# A nanobody against a helical patch of a Vgr related protein

A phenylalanine projects from a helix near the end of the Vgr related protein from Synechococcales, and the CDR loops of the starting nanobody gather around its ring. Nonpolar side chains lie beside it, with charged ones around the rim.

Target: MEMIPYLSPASQEVLTIVSSRVRILENGPACNQYDIFGFFSAPRRELTICSSRILSFGQPERDFNETLLHESVHVAQACRSQFRSLWAFGIKRSAMPLSAAKAADLKKVLAFDSQLAQIDREAFYMENKPELVRFVVRKYCF

Starting nanobody: EVQLVESGGGLVQAGGSLRLSCVASGILTDENFLAWYRQPPGNERDWVATIFDDETDYADSVKGRFTVSRDNAKNTLYLQMNSLEPEDTATYYCWDIFRDIWGQGTLVTVSS

Every structure and every verdict on binding here is computed, not measured. Numbering is sequential along each chain and follows no antibody scheme.

## The CDR3 contact with the nonpolar patch

The first design combines Ile97→Val and Phe98→Pro in CDR3, and is predicted to diminish binding sharply. Originally, binder Ile97 rests on target Ile91, and binder Phe98 lies among target Phe89, Ile91, Phe135 and Val136. The variant has no reliable placement, perhaps because smaller side chains leave this greasy surface uncovered.

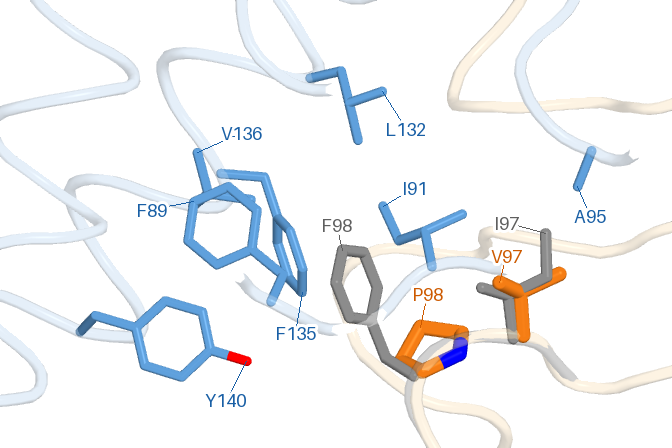
Ile97→Val and Phe98→Pro are overlaid on the earlier pose, with old side chains gray, new ones orange, and target residues, including Phe89, Ile91 and Phe135, blue. Throughout, dashed lines are the polar contacts of just the one model drawn; a bond that most other predictions lack is treated as absent in the text.

## CDR2 beside target Tyr125 and Lys129

With Glu55→Asp and Asp57→Glu in the starting nanobody, computed binding goes up greatly. Binder Glu57 keeps the aspartate's hydrogen bond to target Tyr125 and salt bridge to Lys129, but now leans on Tyr125 instead of Pro97. Binder Asp55 only grazes the lysine that Glu55 lay against. Extra reach at position 57 may explain the gain, though neither replacement is tested alone. Both are carried forward.

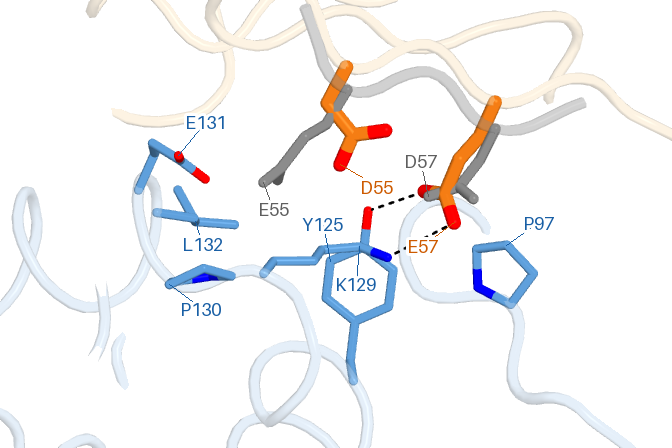
Glu55→Asp and Asp57→Glu appear with target Pro97, Tyr125 and Lys129.

Pairing Glu57→Asp with Arg99→Thr in CDR3 ranks far lower than the best design so far. No dependable pose emerges. Binder Arg99 has no lasting target contact, so the likelier cause is shortening the glutamate that reaches target Tyr125 and Lys129.

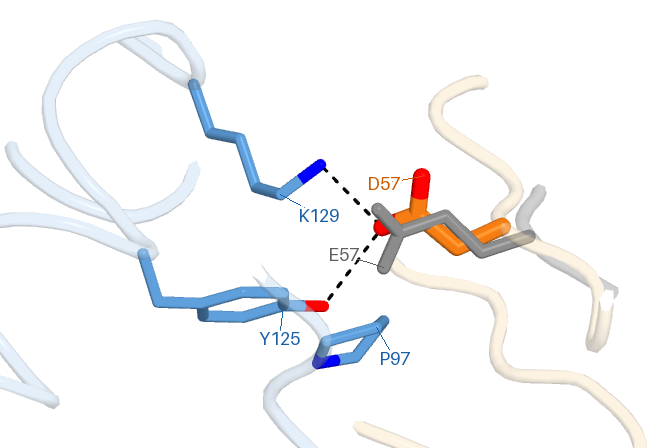
Glu57→Asp is shown beside target Pro97, Tyr125 and Lys129.

## The helix face around target Glu131 and Phe135

Phe52→Ile and Asp53→Glu, both in CDR2, are expected to reduce affinity severely. The ring of binder Phe52 covers target Glu131, Leu132 and Phe135, while binder Asp53 just brushes Glu131. The variant cannot be placed with confidence. Isoleucine may be a poor substitute for a flat ring, and a longer acid could bring like charges closer.

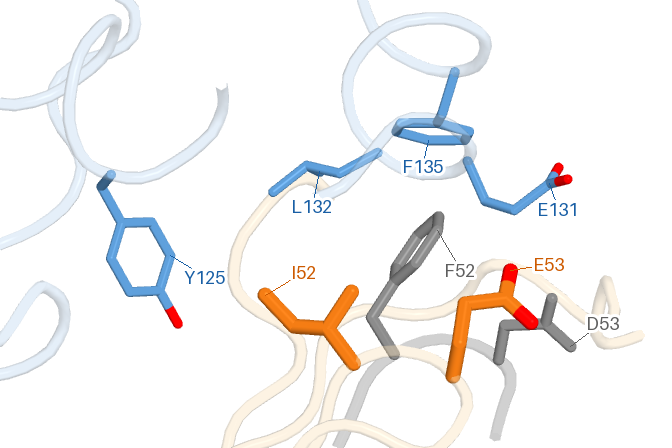
Phe52→Ile and Asp53→Glu are drawn with target Glu131, Leu132 and Phe135.

A design carrying Thr50→Gly and Phe52→Tyr in CDR2 and Trp95→Ile in CDR3 is far less likely to bind, by the model. It alters a light touch on target Ala95, the ring against the helix, and the indole against target Lys92. With no credible pose, lost packing cannot be separated from the cost of an added hydroxyl.

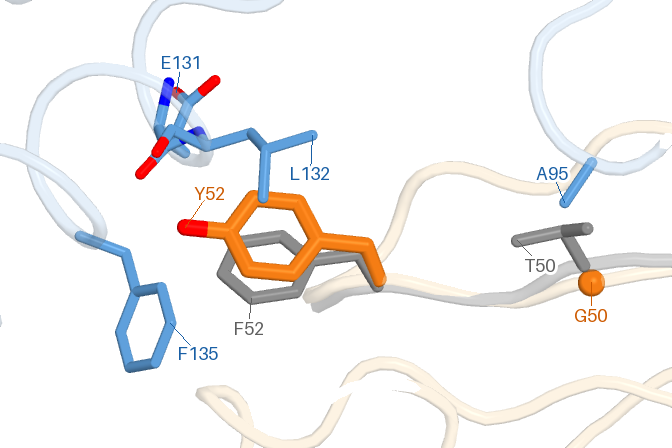
Thr50→Gly and Phe52→Tyr are laid onto the earlier pose near target Ala95, Leu132 and Phe135.

Computed binding goes down steeply when Glu31→Arg and Phe33→Tyr in CDR1 accompany Phe52→Met. Beforehand, binder Glu31 lies against target Phe135, and binder Phe33 against target Tyr125 and Leu132. The reversed charge, new hydroxyl or missing ring at position 52 could each explain why the pose becomes uncertain.

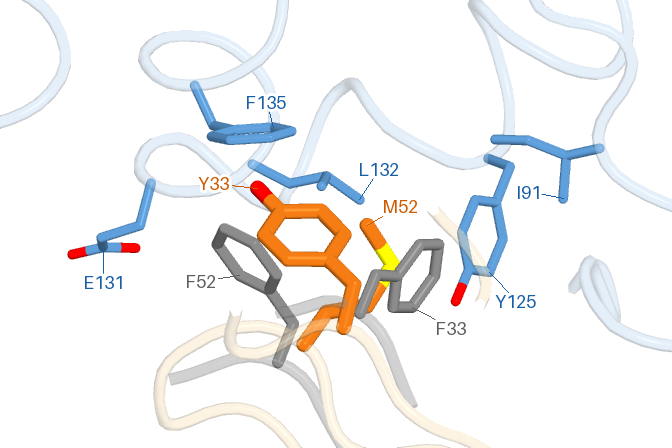
Phe33→Tyr and Phe52→Met are superimposed on the earlier pose by target Tyr125, Leu132 and Phe135.

Asp53→Ser and Thr56→Ile in CDR2, with Arg99→Asp, are predicted to boost binding. Binder Ser53 hydrogen-bonds to target Glu131, plausibly turning a repulsion into an attraction. Binder Asp99 just reaches target Lys139, and position 56 still makes no steady contact. Elsewhere, binder Asp55 gains a salt bridge to target Lys129, while binder Phe33 loses its packing against target Tyr125. This becomes the best design so far.

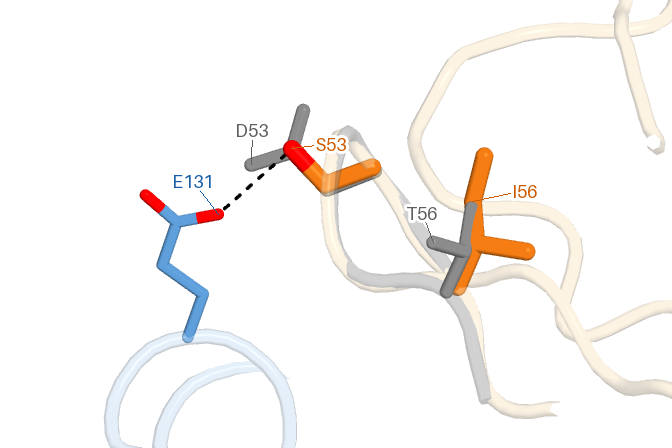
Asp53→Ser and Thr56→Ile are shown with target Glu131.

## The nonpolar centre and its borders

The combination of Thr50→Gly, Phe52→Trp and Phe98→Arg ranks much lower. By now binder Phe98 also touches target Leu132, and arginine would put a charge into that nonpolar cluster. Tryptophan may crowd the helix, and glycine gives up slight contacts with target Ala95 and Tyr125. No trustworthy pose is available to distinguish these explanations.

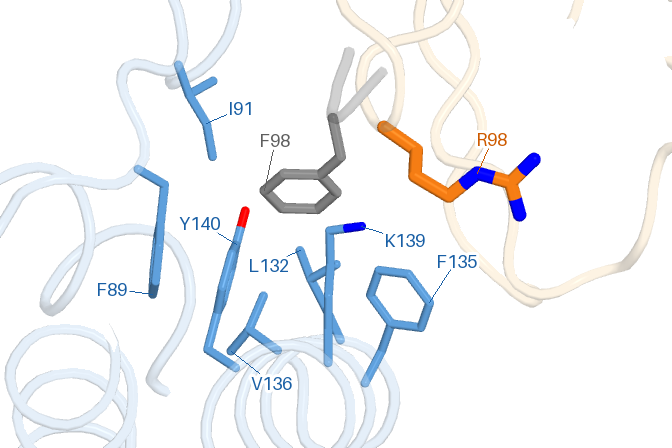
Phe98→Arg is overlaid on the earlier pose among target Phe89, Ile91, Leu132 and Phe135.

Glu31→Pro with Asp55→Ser is expected to reduce affinity greatly. The replaced acids supply packing against target Phe135 and a salt bridge to target Lys129, respectively, and the variant finds no settled position. Serine cannot keep the charge pair, and proline may distort CDR1.

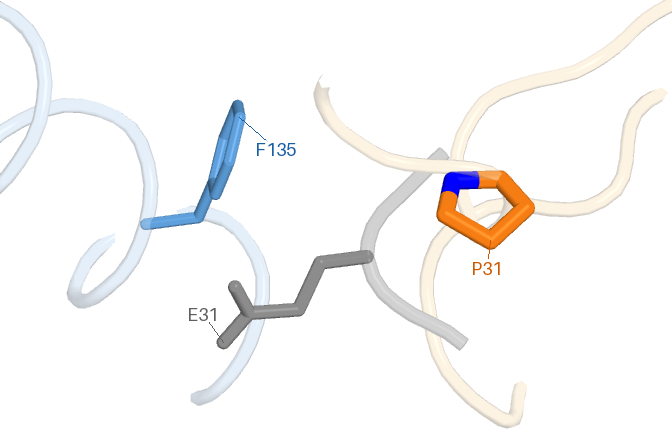
Glu31→Pro is set on the earlier pose beside target Phe135.

After Thr50→Ile and Ser53→Asp, computed binding goes far down. Aspartate replaces the hydrogen-bond donor to target Glu131 with a like charge, and isoleucine adds bulk near target Ala95 and Tyr125. Earlier designs hold a pose with binder Asp53 and this one does not, which suggests that isoleucine contributes.

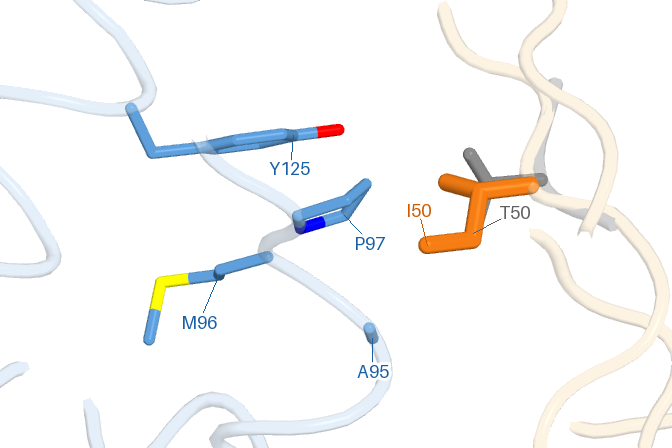
Thr50→Ile is laid onto the earlier pose near target Ala95, Pro97 and Tyr125.

Phe33→Ile and Phe52→Glu make the nanobody much less likely to bind, by the model. Both original rings touch target Leu132, and without them the placement is unreliable. Glutamate at binder position 52 would probably both lose nonpolar contact and repel target Glu131.

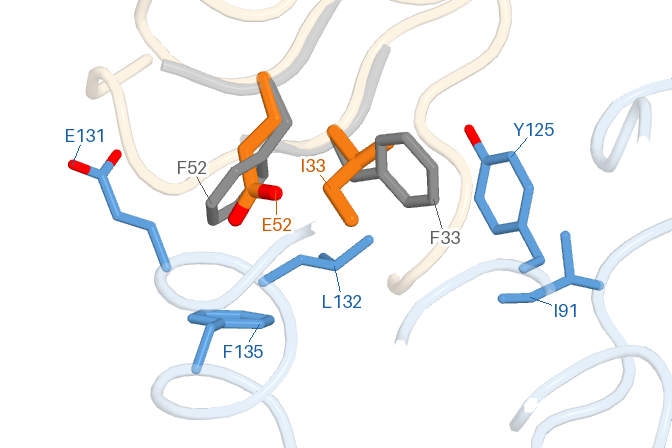
Phe33→Ile and Phe52→Glu are overlaid on the earlier pose with target Glu131, Leu132 and Phe135.

A design with Phe33→His and Glu57→Tyr ranks far lower. Histidine brings polarity to the contact with target Leu132, and tyrosine cannot reproduce the salt bridge to target Lys129. Either might account for the absence of a convincing pose.

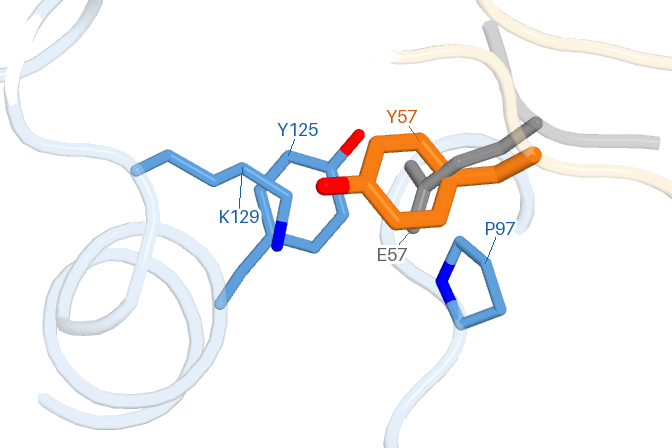
Glu57→Tyr appears beside target Pro97, Tyr125 and Lys129.

## Binder position 53 and its partner on the rim

Ser53→Lys together with Phe98→Tyr is predicted to diminish binding heavily. Lysine might seem a good partner for target Glu131, but it is much longer than the hydrogen-bonding serine. Tyrosine may bury a hydroxyl in the patch around target Ile91 and Val136. The pose is too uncertain to confirm either idea.

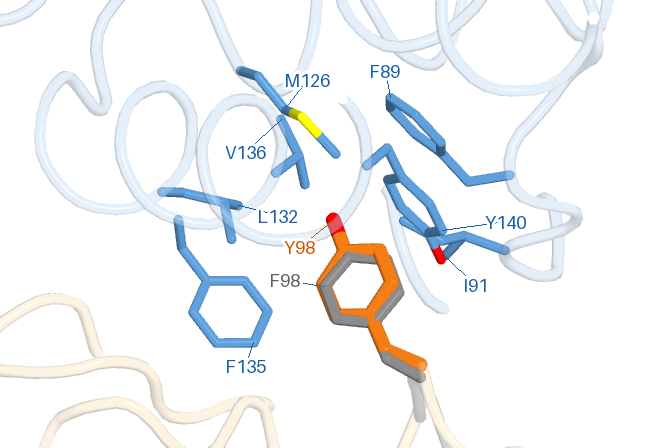
Phe98→Tyr is drawn among target Phe89, Ile91, Phe135 and Val136.

With Ser53→Gly and Asp99→Ser, the design ranks lower. Neither new residue keeps a steady contact, so the hydrogen bond to target Glu131 and the faint touch on target Lys139 both disappear. These polar contacts on the rim appear useful, at least taken together.

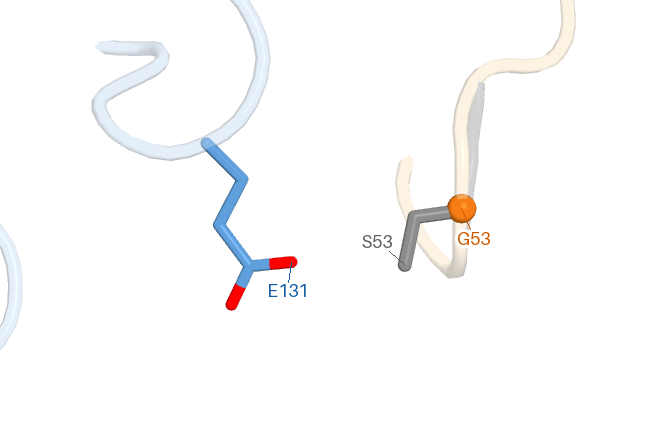
Ser53→Gly is shown with target Glu131.

Combining Thr50→Ile with Ser53→Lys is expected to reduce affinity sharply. The serine that bonds to target Glu131 is again removed, and no clear pose remains. Binder Thr50 only skims target Ala95 and Tyr125, so its contacts alone do not explain why replacing it keeps accompanying large losses.

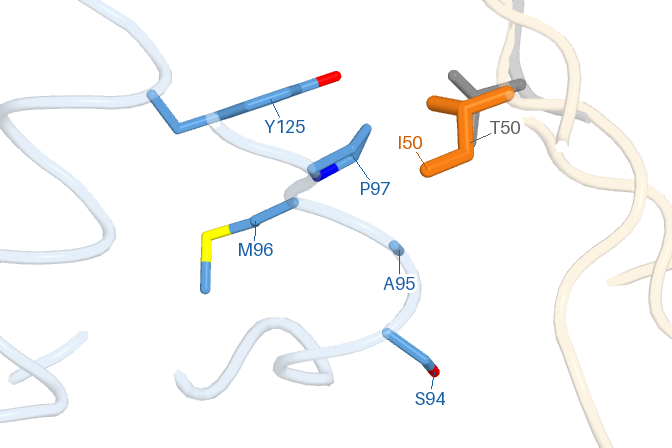
Thr50→Ile is superimposed on the earlier pose by target Ser94, Ala95 and Tyr125.

## CDR1 and CDR2 along target Tyr125 to Leu132

Phe33→Met in CDR1 and Asp54→Ser in CDR2 are expected to enhance affinity. Methionine keeps the contact with target Leu132 and recovers the one with Tyr125, perhaps because a flexible nonpolar chain fits where a ring is constrained. Binder position 54 has no steady contact before or after. Binder Phe98 gains packing against target Tyr140, while binder Asp55 loses its salt bridge. Both replacements are retained.

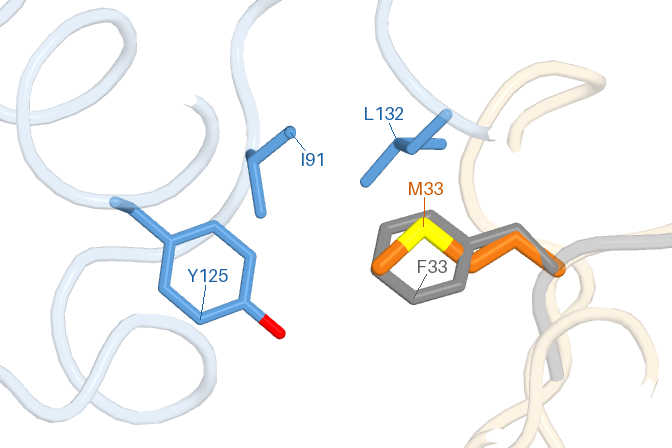
Phe33→Met is drawn with target Ile91, Tyr125 and Leu132.

Adding Asn32→Thr in CDR1 and Asp55→Tyr in CDR2 makes computed binding go up. Where aspartate scarcely reaches target Lys129, tyrosine lies against Lys129 and Glu131 and hydrogen-bonds to the Glu131 backbone. Its ring probably exploits the carbon stems of these charged side chains. Binder position 32 stays out of steady contact, but its neighbour Glu31 gains a salt bridge to target Arg134, so either replacement may contribute. Both are kept.

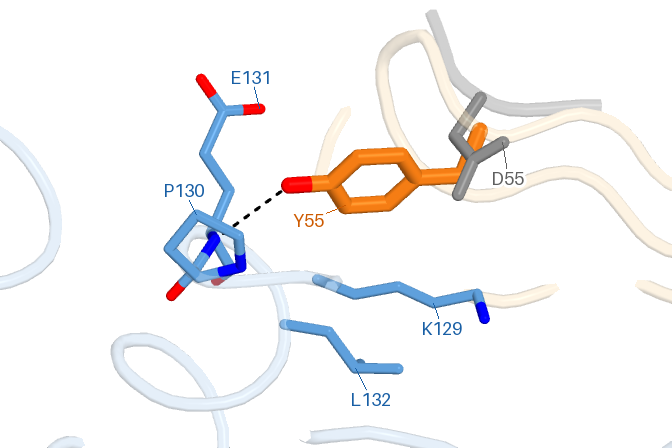
Asp55→Tyr appears with target Lys129, Pro130, Glu131 and Leu132.

## The interface as a whole

This last design is the best overall. It ranks far higher than the start and has a confidently predicted interface. Its new residues are Thr32, Met33, Ser53, Ser54, Tyr55, Ile56, Glu57 and Asp99.

Final nanobody: EVQLVESGGGLVQAGGSLRLSCVASGILTDETMLAWYRQPPGNERDWVATIFSSYIEYADSVKGRFTVSRDNAKNTLYLQMNSLEPEDTATYYCWDIFDDIWGQGTLVTVSS

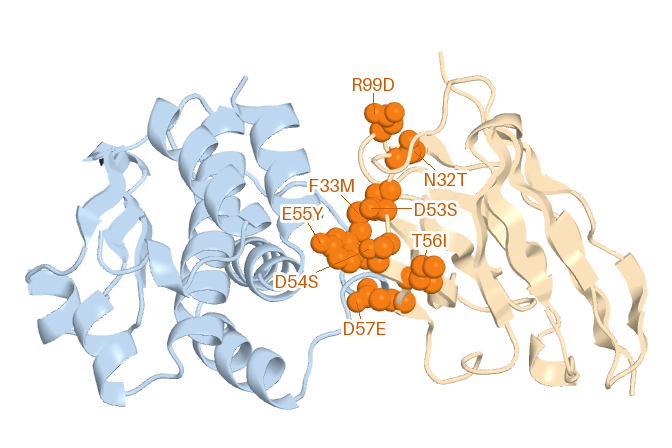
The final complex shows the target in pale blue and the binder in pale orange, with side chains that differ from the start as orange spheres.

The predictions favor a nonpolar centre: binder Phe52 and Phe98 around target Leu132 and Phe135, binder Ile97 on target Ile91, and flexible binder Met33 against target Tyr125 and Leu132. Alongside, the binder's aromatic Tyr37, Trp95 and Trp102 meet target Lys92, while binder Trp47 covers target Ser94, Ala95 and Pro97. The framework residues among these are never varied.

At the rim, the predictions favor binder Glu57 reaching target Tyr125 and Lys129, binder Tyr55 lying across target Lys129 and Glu131, and binder Glu31 pairing with target Arg134. A small hydrogen-bond donor seems to suit binder position 53, although its bond is not among the final contacts.

They disfavor replacing either central phenylalanine or binder Thr50, shortening binder Glu57, and placing an acid opposite target Glu131. Each caution rests on replacements made in combination, so the share owed to any single position remains an inference.